Redesigning an antibody against a Catovirus GIY-YIG protein

The target is a GIY-YIG endonuclease homologous superfamily domain-containing protein from Catovirus.

Target sequence: MENIIENQWSCYILKSLNPLYQNRTYVGSTNSVKRRIRQHNGNLTGGARATSIMRPNEFMCVLTGFPNKISALRCEWLLKHPNGTRKGNEKYSGIIGKINGVNYLLTQSEKWKLRSENCNIKIWIKEDLVGYLDINTFGNNIEVFLC

Starting Fv, with heavy (HC) and light (LC) chains each numbered sequentially: VH: QVQLVQSGAEVKKPGSSVKVSCKASGGSFSDHPIGWVRQAPGQGLEWVGSVYPGNGATNYARKFQGRVTITADKSSNIAYMELTSLRFEDTAVYYCARIIYTGPTPDNPSFGIYIDVWGQGTTVTVSS VL: QSALTQPPSASGSPGQSVTISCTGTYNIFGKHNLVSWYQQHAGKVPKLMIFEDSKRPSGVPDRFSGSKSGNTASLTVSGLQAEDEADYYCSSLDIRRNRIVFGGGTKLTVL

The predicted pose of the binder on its target:
Amino acid sequence: MENIIENQWSCYILKSLNPLYQNRTYVGSTNSVKRRIRQHNGNLTGGARATSIMRPNEFMCVLTGFPNKISALRCEWLLKHPNGTRKGNEKYSGIIGKINGVNYLLTQSEKWKLRSENCNIKIWIKEDLVGYLDINTFGNNIEVFLC
Amino acid sequence: QVQLVQSGAEVKKPGSSVKVSCKASGGSFSDHPIGWVRQAPGQGLEWVGSVYPGNGATNYARKFQGRVTITADKSSNIAYMELTSLRFEDTAVYYCARIIYTGPTPDNPSFGIYIDVWGQGTTVTVSS
Amino acid sequence: QSALTQPPSASGSPGQSVTISCTGTYNIFGKHNLVSWYQQHAGKVPKLMIFEDSKRPSGVPDRFSGSKSGNTASLTVSGLQAEDEADYYCSSLDIRRNRIVFGGGTKLTVL
């Protein structure tokens, strides 16, 4: 994730490296991925209670290329609510489930397609997770980077 | 058994357009991308682009972007490739192809894509 | 220039074994990116011979085998027969651009 350009709005997914929370994830957005991970891991103030419990955290997937903050926040909301409900869904929970949410968002969600059609989205993803992306359904507007 | 049947040979002048069809039978059309691969005389295989019929998303090789349009009609199970502003170097056999994605499982992290079915090819000749 | 490098030619006598290489960068092959192989006789449509590094479709003889180690995939044709004379292409996924990439092809000659 070190090659992600700072001062761009991104939507990110953290996974826990704590053995007690092996499948725990967190979705957020930021304009500074370097500062945000330090906040979540307690090196800086301003983290989240949900991520403090599952420390240490690492980025498993980061989406960049949003035209503005609002688009990134909408991506964050849609990844938290992939079927349009406030309640969680086990299909989209956990490490693999969050990648399923990314696939749905980018390829099948009309809410995202109407908002993102002029965006060139870059997906920064861990190599051991990249195979779970539905790459065969992506168009030219999506690039995938291993990290 | 999946089969891909393409439209017949075309002879075109420079600057014109060609539209090649690819009809799929014997399988699920919406679940797999349909790709286009061309081969100029004496040359290797060259990727042109693809469409995913399920959502209409297209992916074109940079060389063809701006000149190619690839579409799929789910109601008829036909994919199309249209190439415009034809040049002499566009003379080739154009193949449609069904693309299969292999995803990881808990026991096997490997992933990839391959072509399991090829169309018979459509010869496009650009000459004056 | 193809991102997958194959020798332009290979040859062998009937009954011998021939191995065709396909070399990619880490960005193409990585640890987990699968390779496929296609056979094309002159004037004919390509045919899938190997998928998922080493699997054979139904109807492909078991004298065709595939493997991958590091950044090099290999197609081995054992018990070489006259009908094996063809062009052979490797192929894989370009992960960044979401598209198929082909090697330049290897012409196999049976002596």

All structures and binding outcomes here are computed predictions, not laboratory measurements.

1. Problem: Does mutating LC Arg96 to Ser weaken or strengthen association with the target? Solution: It is predicted to weaken it. In CDR-L3, arginine forms a salt bridge with target Glu143, pairs backbones with Val144 and lies against Phe145. Serine only grazes Val144, apparently lacking the reach and charge this site needs. Arginine stays.

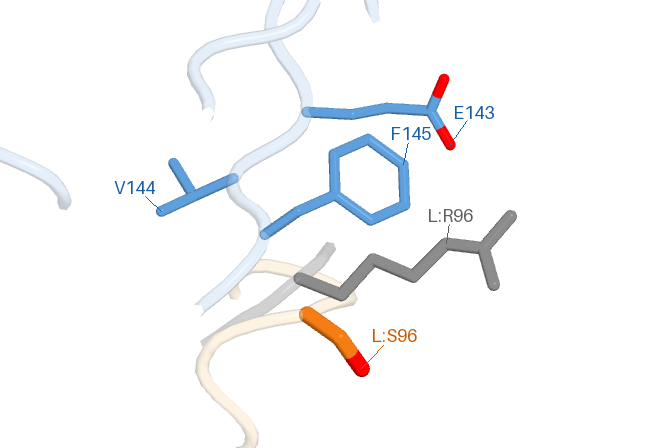
LC Arg96 (gray) to Ser (orange), with target Glu143, Val144 and Phe145 in blue. The close-ups each come from a single predicted structure, whose polar contacts are dashed; the text goes by what most predictions agree on, which may be fewer bonds.

2. Problem: Could LC Gly30 to Tyr cost the binder some grip? Solution: Yes, the modelled grip loosens, so glycine stays. This CDR-L1 glycine brushes target Glu127, while tyrosine finds no lasting partner. HC Tyr101 gains contact with target Ile135, so the contacts hardly explain the decline.

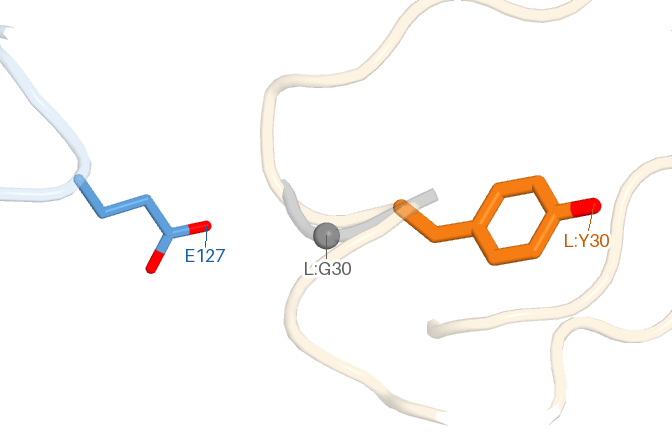
LC Gly30 to Tyr, beside target Glu127.

3. Problem: Would HC Tyr101 to Gln with HC Pro104 to Ala be worth keeping? Solution: Yes, predicted binding improves greatly, and this CDR-H3 pair becomes the current lead. Glutamine drops tyrosine's hydrogen bond to the target Gly131 backbone, keeps the one to Leu133, and adds a bond to Asn136 and contact with Asp134. Alanine still rests on target Gly131 and Tyr132 but, having the amide hydrogen that proline lacks, can also bond backbone to backbone with Gly131. The HC Thr105 backbone now bonds to target Tyr132. This step alone cannot divide the credit.

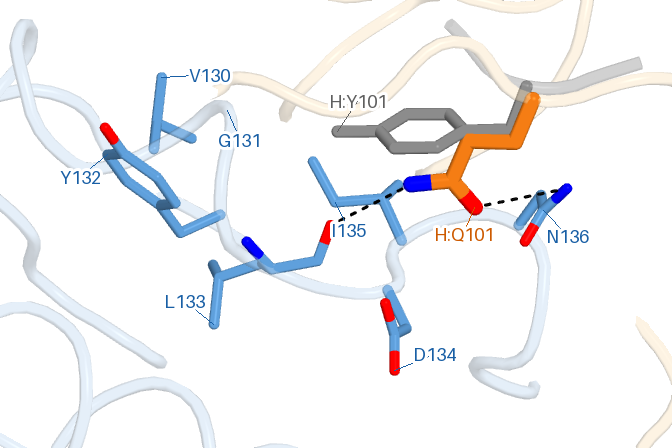
HC Tyr101 to Gln, along target Val130 through Asn136.

4. Problem: What is the effect of HC Tyr52 to Ser with LC Asn98 to Arg? Solution: Unfavourable: computed binding suffers, and both are dropped. Arginine keeps asparagine's bond to the target Ile142 backbone and adds others to Ile135, Phe138 and Gly139. In CDR-H2, however, serine largely gives up the ring's contact with target Thr137. That loss may outweigh the new bonds, or arginine may itself fit poorly.

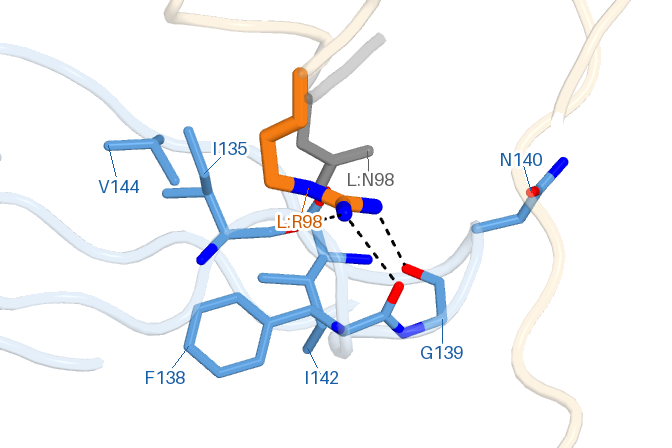
LC Asn98 to Arg, among target residues including Ile135, Phe138, Gly139 and Ile142.

5. Problem: Does LC Arg97 to Met with LC Asn98 to Leu improve on the current lead? Solution: No, predicted binding is on a par, and neither is adopted. Methionine touches target Glu143, where arginine had no stable partner. Leucine trades the bond to the target Ile142 backbone for hydrophobic contact with Ile135, Phe138, Ile142 and Val144. The gains and losses may simply cancel.

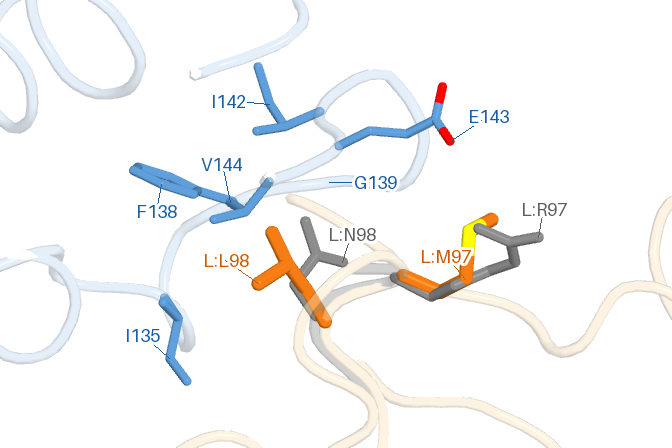
LC Arg97 to Met and LC Asn98 to Leu, near target Ile135, Phe138 and Ile142 through Val144.

6. Problem: Does HC Gly103 to Lys make the binder less effective? Solution: No, it is predicted to bind more effectively, and it joins the current lead. Glycine only skimmed target Gly131. Lysine reaches from CDR-H3 to lie against target Tyr132, bond to its backbone and form a salt bridge with Asp134. A long, positive side chain seems well matched to this aromatic and acidic patch.

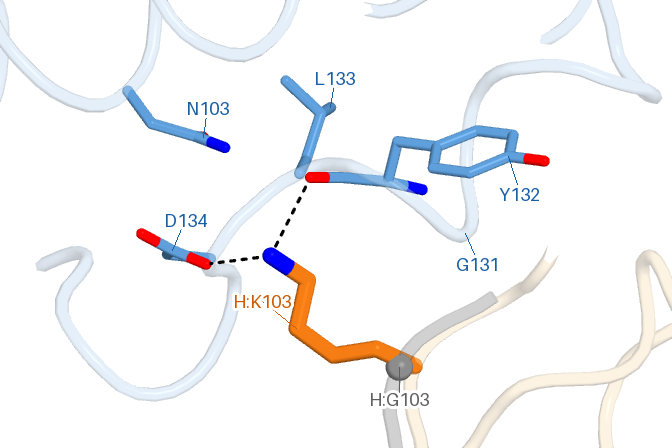
HC Gly103 to Lys, with target Asn103 and Gly131 through Asp134.

7. Problem: Does HC Tyr52 to Arg with HC Pro106 to Gly weaken or strengthen association? Solution: It weakens the modelled association, so the current lead stands. Arginine still meets target Thr137, but glycine nearly loses proline's contact with Ile96. HC Gln101 loses its bonds to the backbone of target Ile135 and Asn136, as does HC Lys103 with Tyr132. A floppier CDR-H3 is plausible, though neither mutation is isolated.

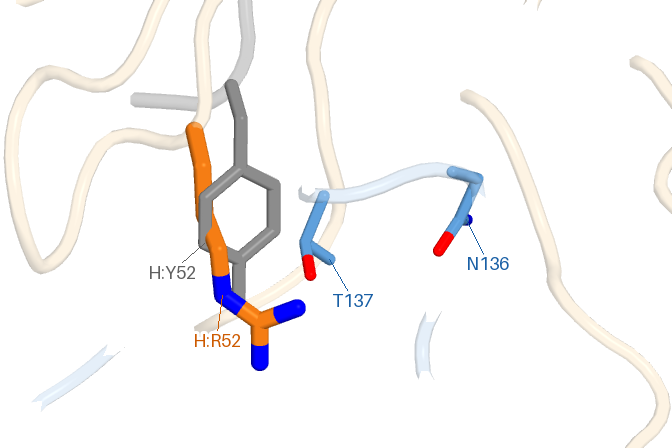
HC Tyr52 to Arg, beside target Asn136 and Thr137.

8. Problem: Could HC Ala104 to Val with LC Asn98 to Lys cost some grip? Solution: Yes, the predicted grip loosens sharply, and the pair is discarded. Lysine preserves asparagine's contacts with target Phe138 and Ile142. Valine loses the backbone bond to target Gly131, and HC Lys103 lets go of Tyr132 and Asp134. The branched side chain may displace the loop, although the LC mutation could contribute.

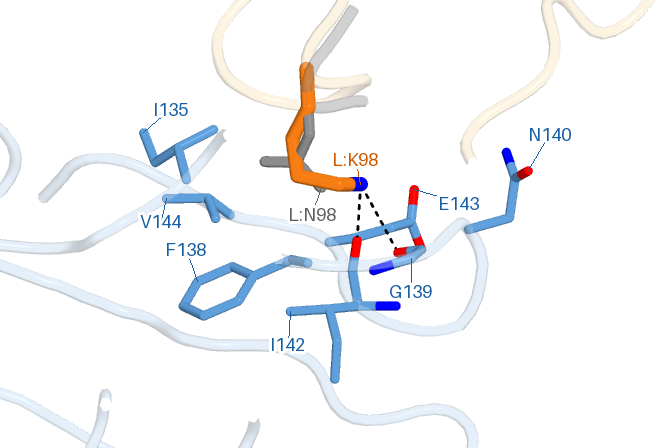
LC Asn98 to Lys, among target residues including Ile135, Phe138 and Ile142.

9. Problem: Would HC Pro106 to Ile be worth keeping? Solution: Not especially; computed binding barely changes, and proline stays. Both residues lean on target Ile96 from CDR-H3, and isoleucine adds a bond from its backbone to Tyr132. Either nonpolar side chain appears adequate.

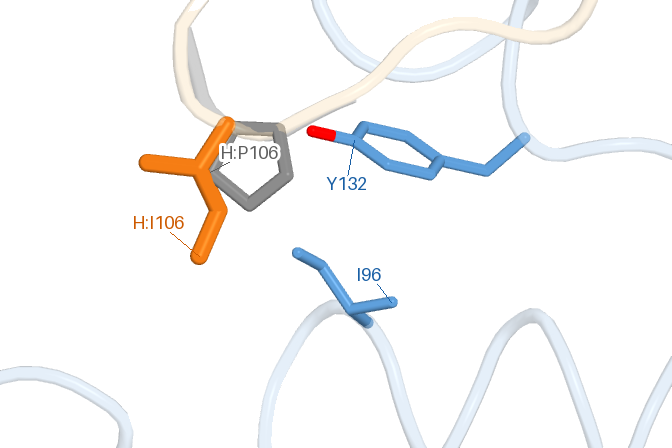
HC Pro106 to Ile, with target Ile96 and Tyr132.

10. Problem: How does HC Thr58 to Ala affect binding? Solution: The predicted effect is neutral, and threonine stays. This CDR-H2 position pairs backbones with target Asn140 in both versions, which probably explains why trimming the side chain matters little.

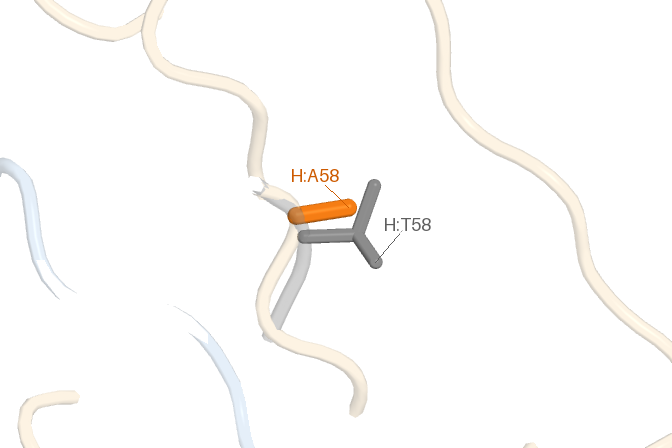
HC Thr58 to Ala, with no target residue near enough to show.

11. Problem: Does LC Tyr26 to Ser improve on the current lead? Solution: No, expected binding is on a par, so tyrosine remains. Serine loses the hydrogen bond from this CDR-L1 position to target Glu127. That bond seems to be worth little, perhaps because water readily replaces it.

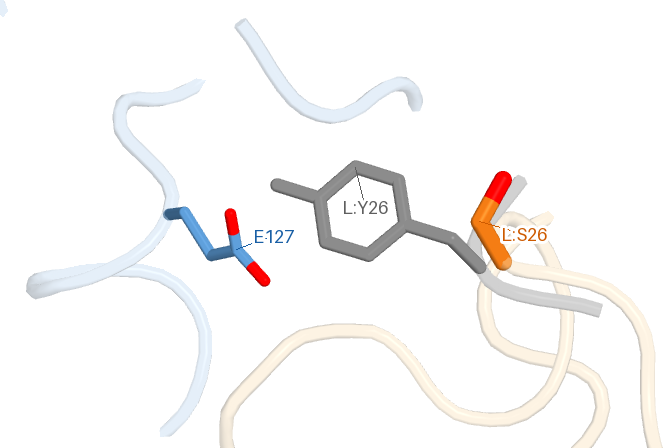
LC Tyr26 to Ser, beside target Glu127.

12. Problem: Does HC Gln101 to Thr with LC Arg96 to Asn make the binder less effective? Solution: Yes, it is predicted to be less effective, and both are dropped. Threonine bonds to target Asn136 but loses glutamine's hold on the backbone of Leu133, Ile135 and Asn136. Asparagine forfeits the salt bridge to target Glu143 and the backbone pairing with Val144. This echoes step 1, so losing arginine could account for the decline.

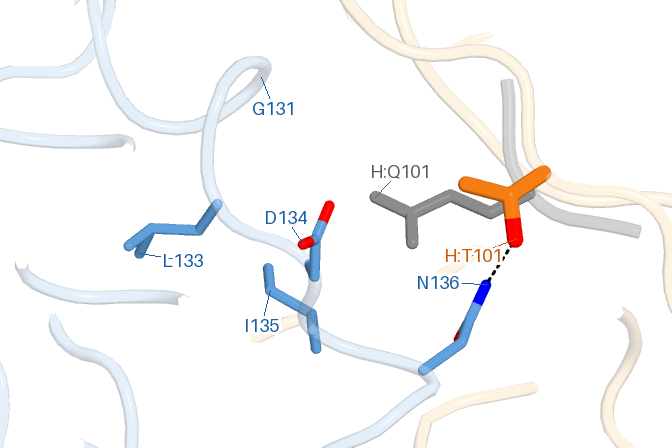
HC Gln101 to Thr, with target Gly131 and Leu133 through Asn136.

13. Problem: Does returning HC Gln101 to Tyr weaken or strengthen association? Solution: It does neither in the prediction, and glutamine stays. Tyrosine rests on target Ile135 and Asn136 without glutamine's hydrogen bonds, and HC Lys103 loses its bond to the target Tyr132 backbone. This tolerance suggests that HC Ala104 supplies most of the gain in step 3, although HC Lys103 was absent then.

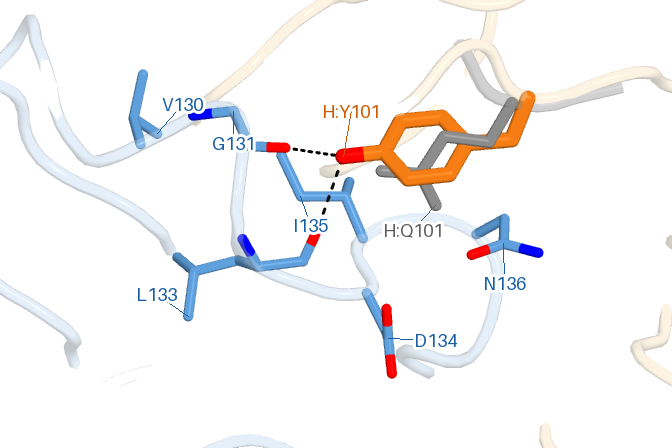
HC Gln101 to Tyr, with target Val130, Gly131 and Leu133 through Asn136.

14. Problem: Could LC Gly30 to Thr cost some grip? Solution: No, the modelled grip stays as before, and glycine is retained. Threonine settles against target Leu146, which glycine only brushes. The site appears to accept a small side chain more easily than the bulky tyrosine of step 2.

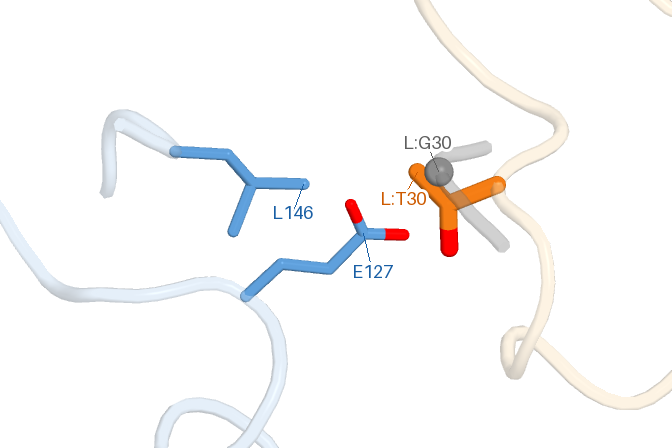
LC Gly30 to Thr, with target Glu127 and Leu146.

15. Problem: Would HC Ala104 to Leu with HC Ile113 to Val be worth keeping? Solution: No, predicted binding declines steeply. In CDR-H3, isoleucine has no lasting target contact, and valine just grazes target Asn136. Leucine loses the backbone bond to target Gly131, while HC Lys103 again releases Tyr132 and Asp134. The resemblance to step 8 points to bulk at HC position 104, though neither step tests it alone.

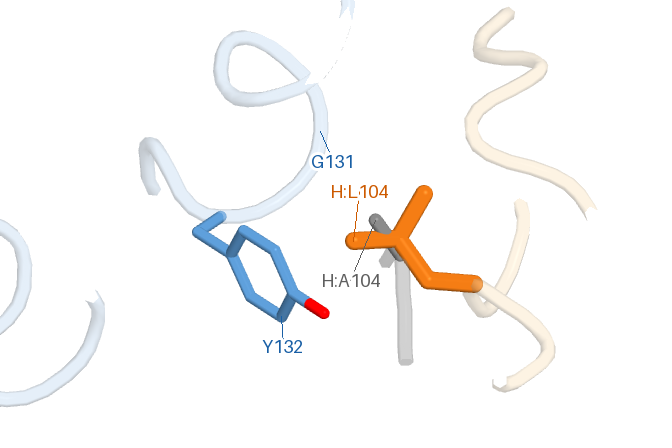
HC Ala104 to Leu, beside target Gly131 and Tyr132.

The best design is the lead from step 6, carrying HC Tyr101 to Gln, HC Gly103 to Lys and HC Pro104 to Ala. It is predicted to bind far better than the start, with a confidently modelled interface.

Final sequence: VH: QVQLVQSGAEVKKPGSSVKVSCKASGGSFSDHPIGWVRQAPGQGLEWVGSVYPGNGATNYARKFQGRVTITADKSSNIAYMELTSLRFEDTAVYYCARIIQTKATPDNPSFGIYIDVWGQGTTVTVSS VL: QSALTQPPSASGSPGQSVTISCTGTYNIFGKHNLVSWYQQHAGKVPKLMIFEDSKRPSGVPDRFSGSKSGNTASLTVSGLQAEDEADYYCSSLDIRRNRIVFGGGTKLTVL

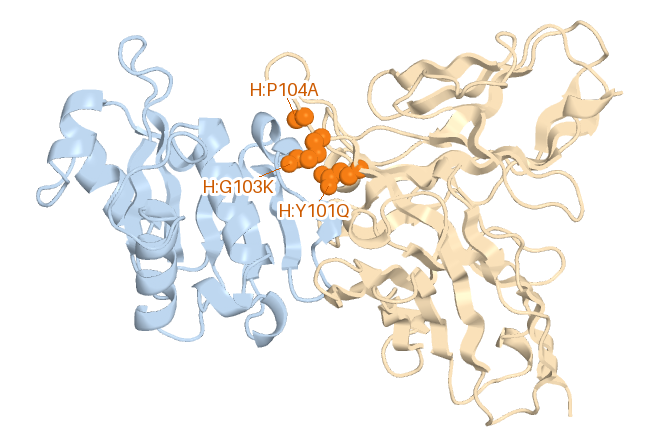
The final complex, with the target pale blue, the binder pale orange and the mutated side chains as orange spheres.

The predictions favour a CDR-H3 that lies closely along target Gly131 through Asn136. They prefer a small alanine at HC 104, bonded backbone to backbone with target Gly131, and a long, positive lysine at HC 103, reaching Tyr132 and Asp134. HC 101 accepts glutamine or tyrosine, and HC 106 accepts proline or isoleucine against target Ile96.

In CDR-L3, they favour LC Arg96 across target Glu143 through Phe145. HC Tyr52 on target Thr137 also looks worth preserving, though it is only replaced alongside other mutations. HC Phe111, LC Leu93 and LC Ile95 supply hydrophobic contacts whose importance is untested, while HC 58 and LC 26 tolerate smaller side chains.

The predictions argue against proline or bulkier residues at HC 104, short neutral residues at LC 96 and tyrosine at LC 30, and less certainly against glycine at HC 106. Extra contacts alone do not ensure better predicted binding, especially when CDR-H3 loses its hold.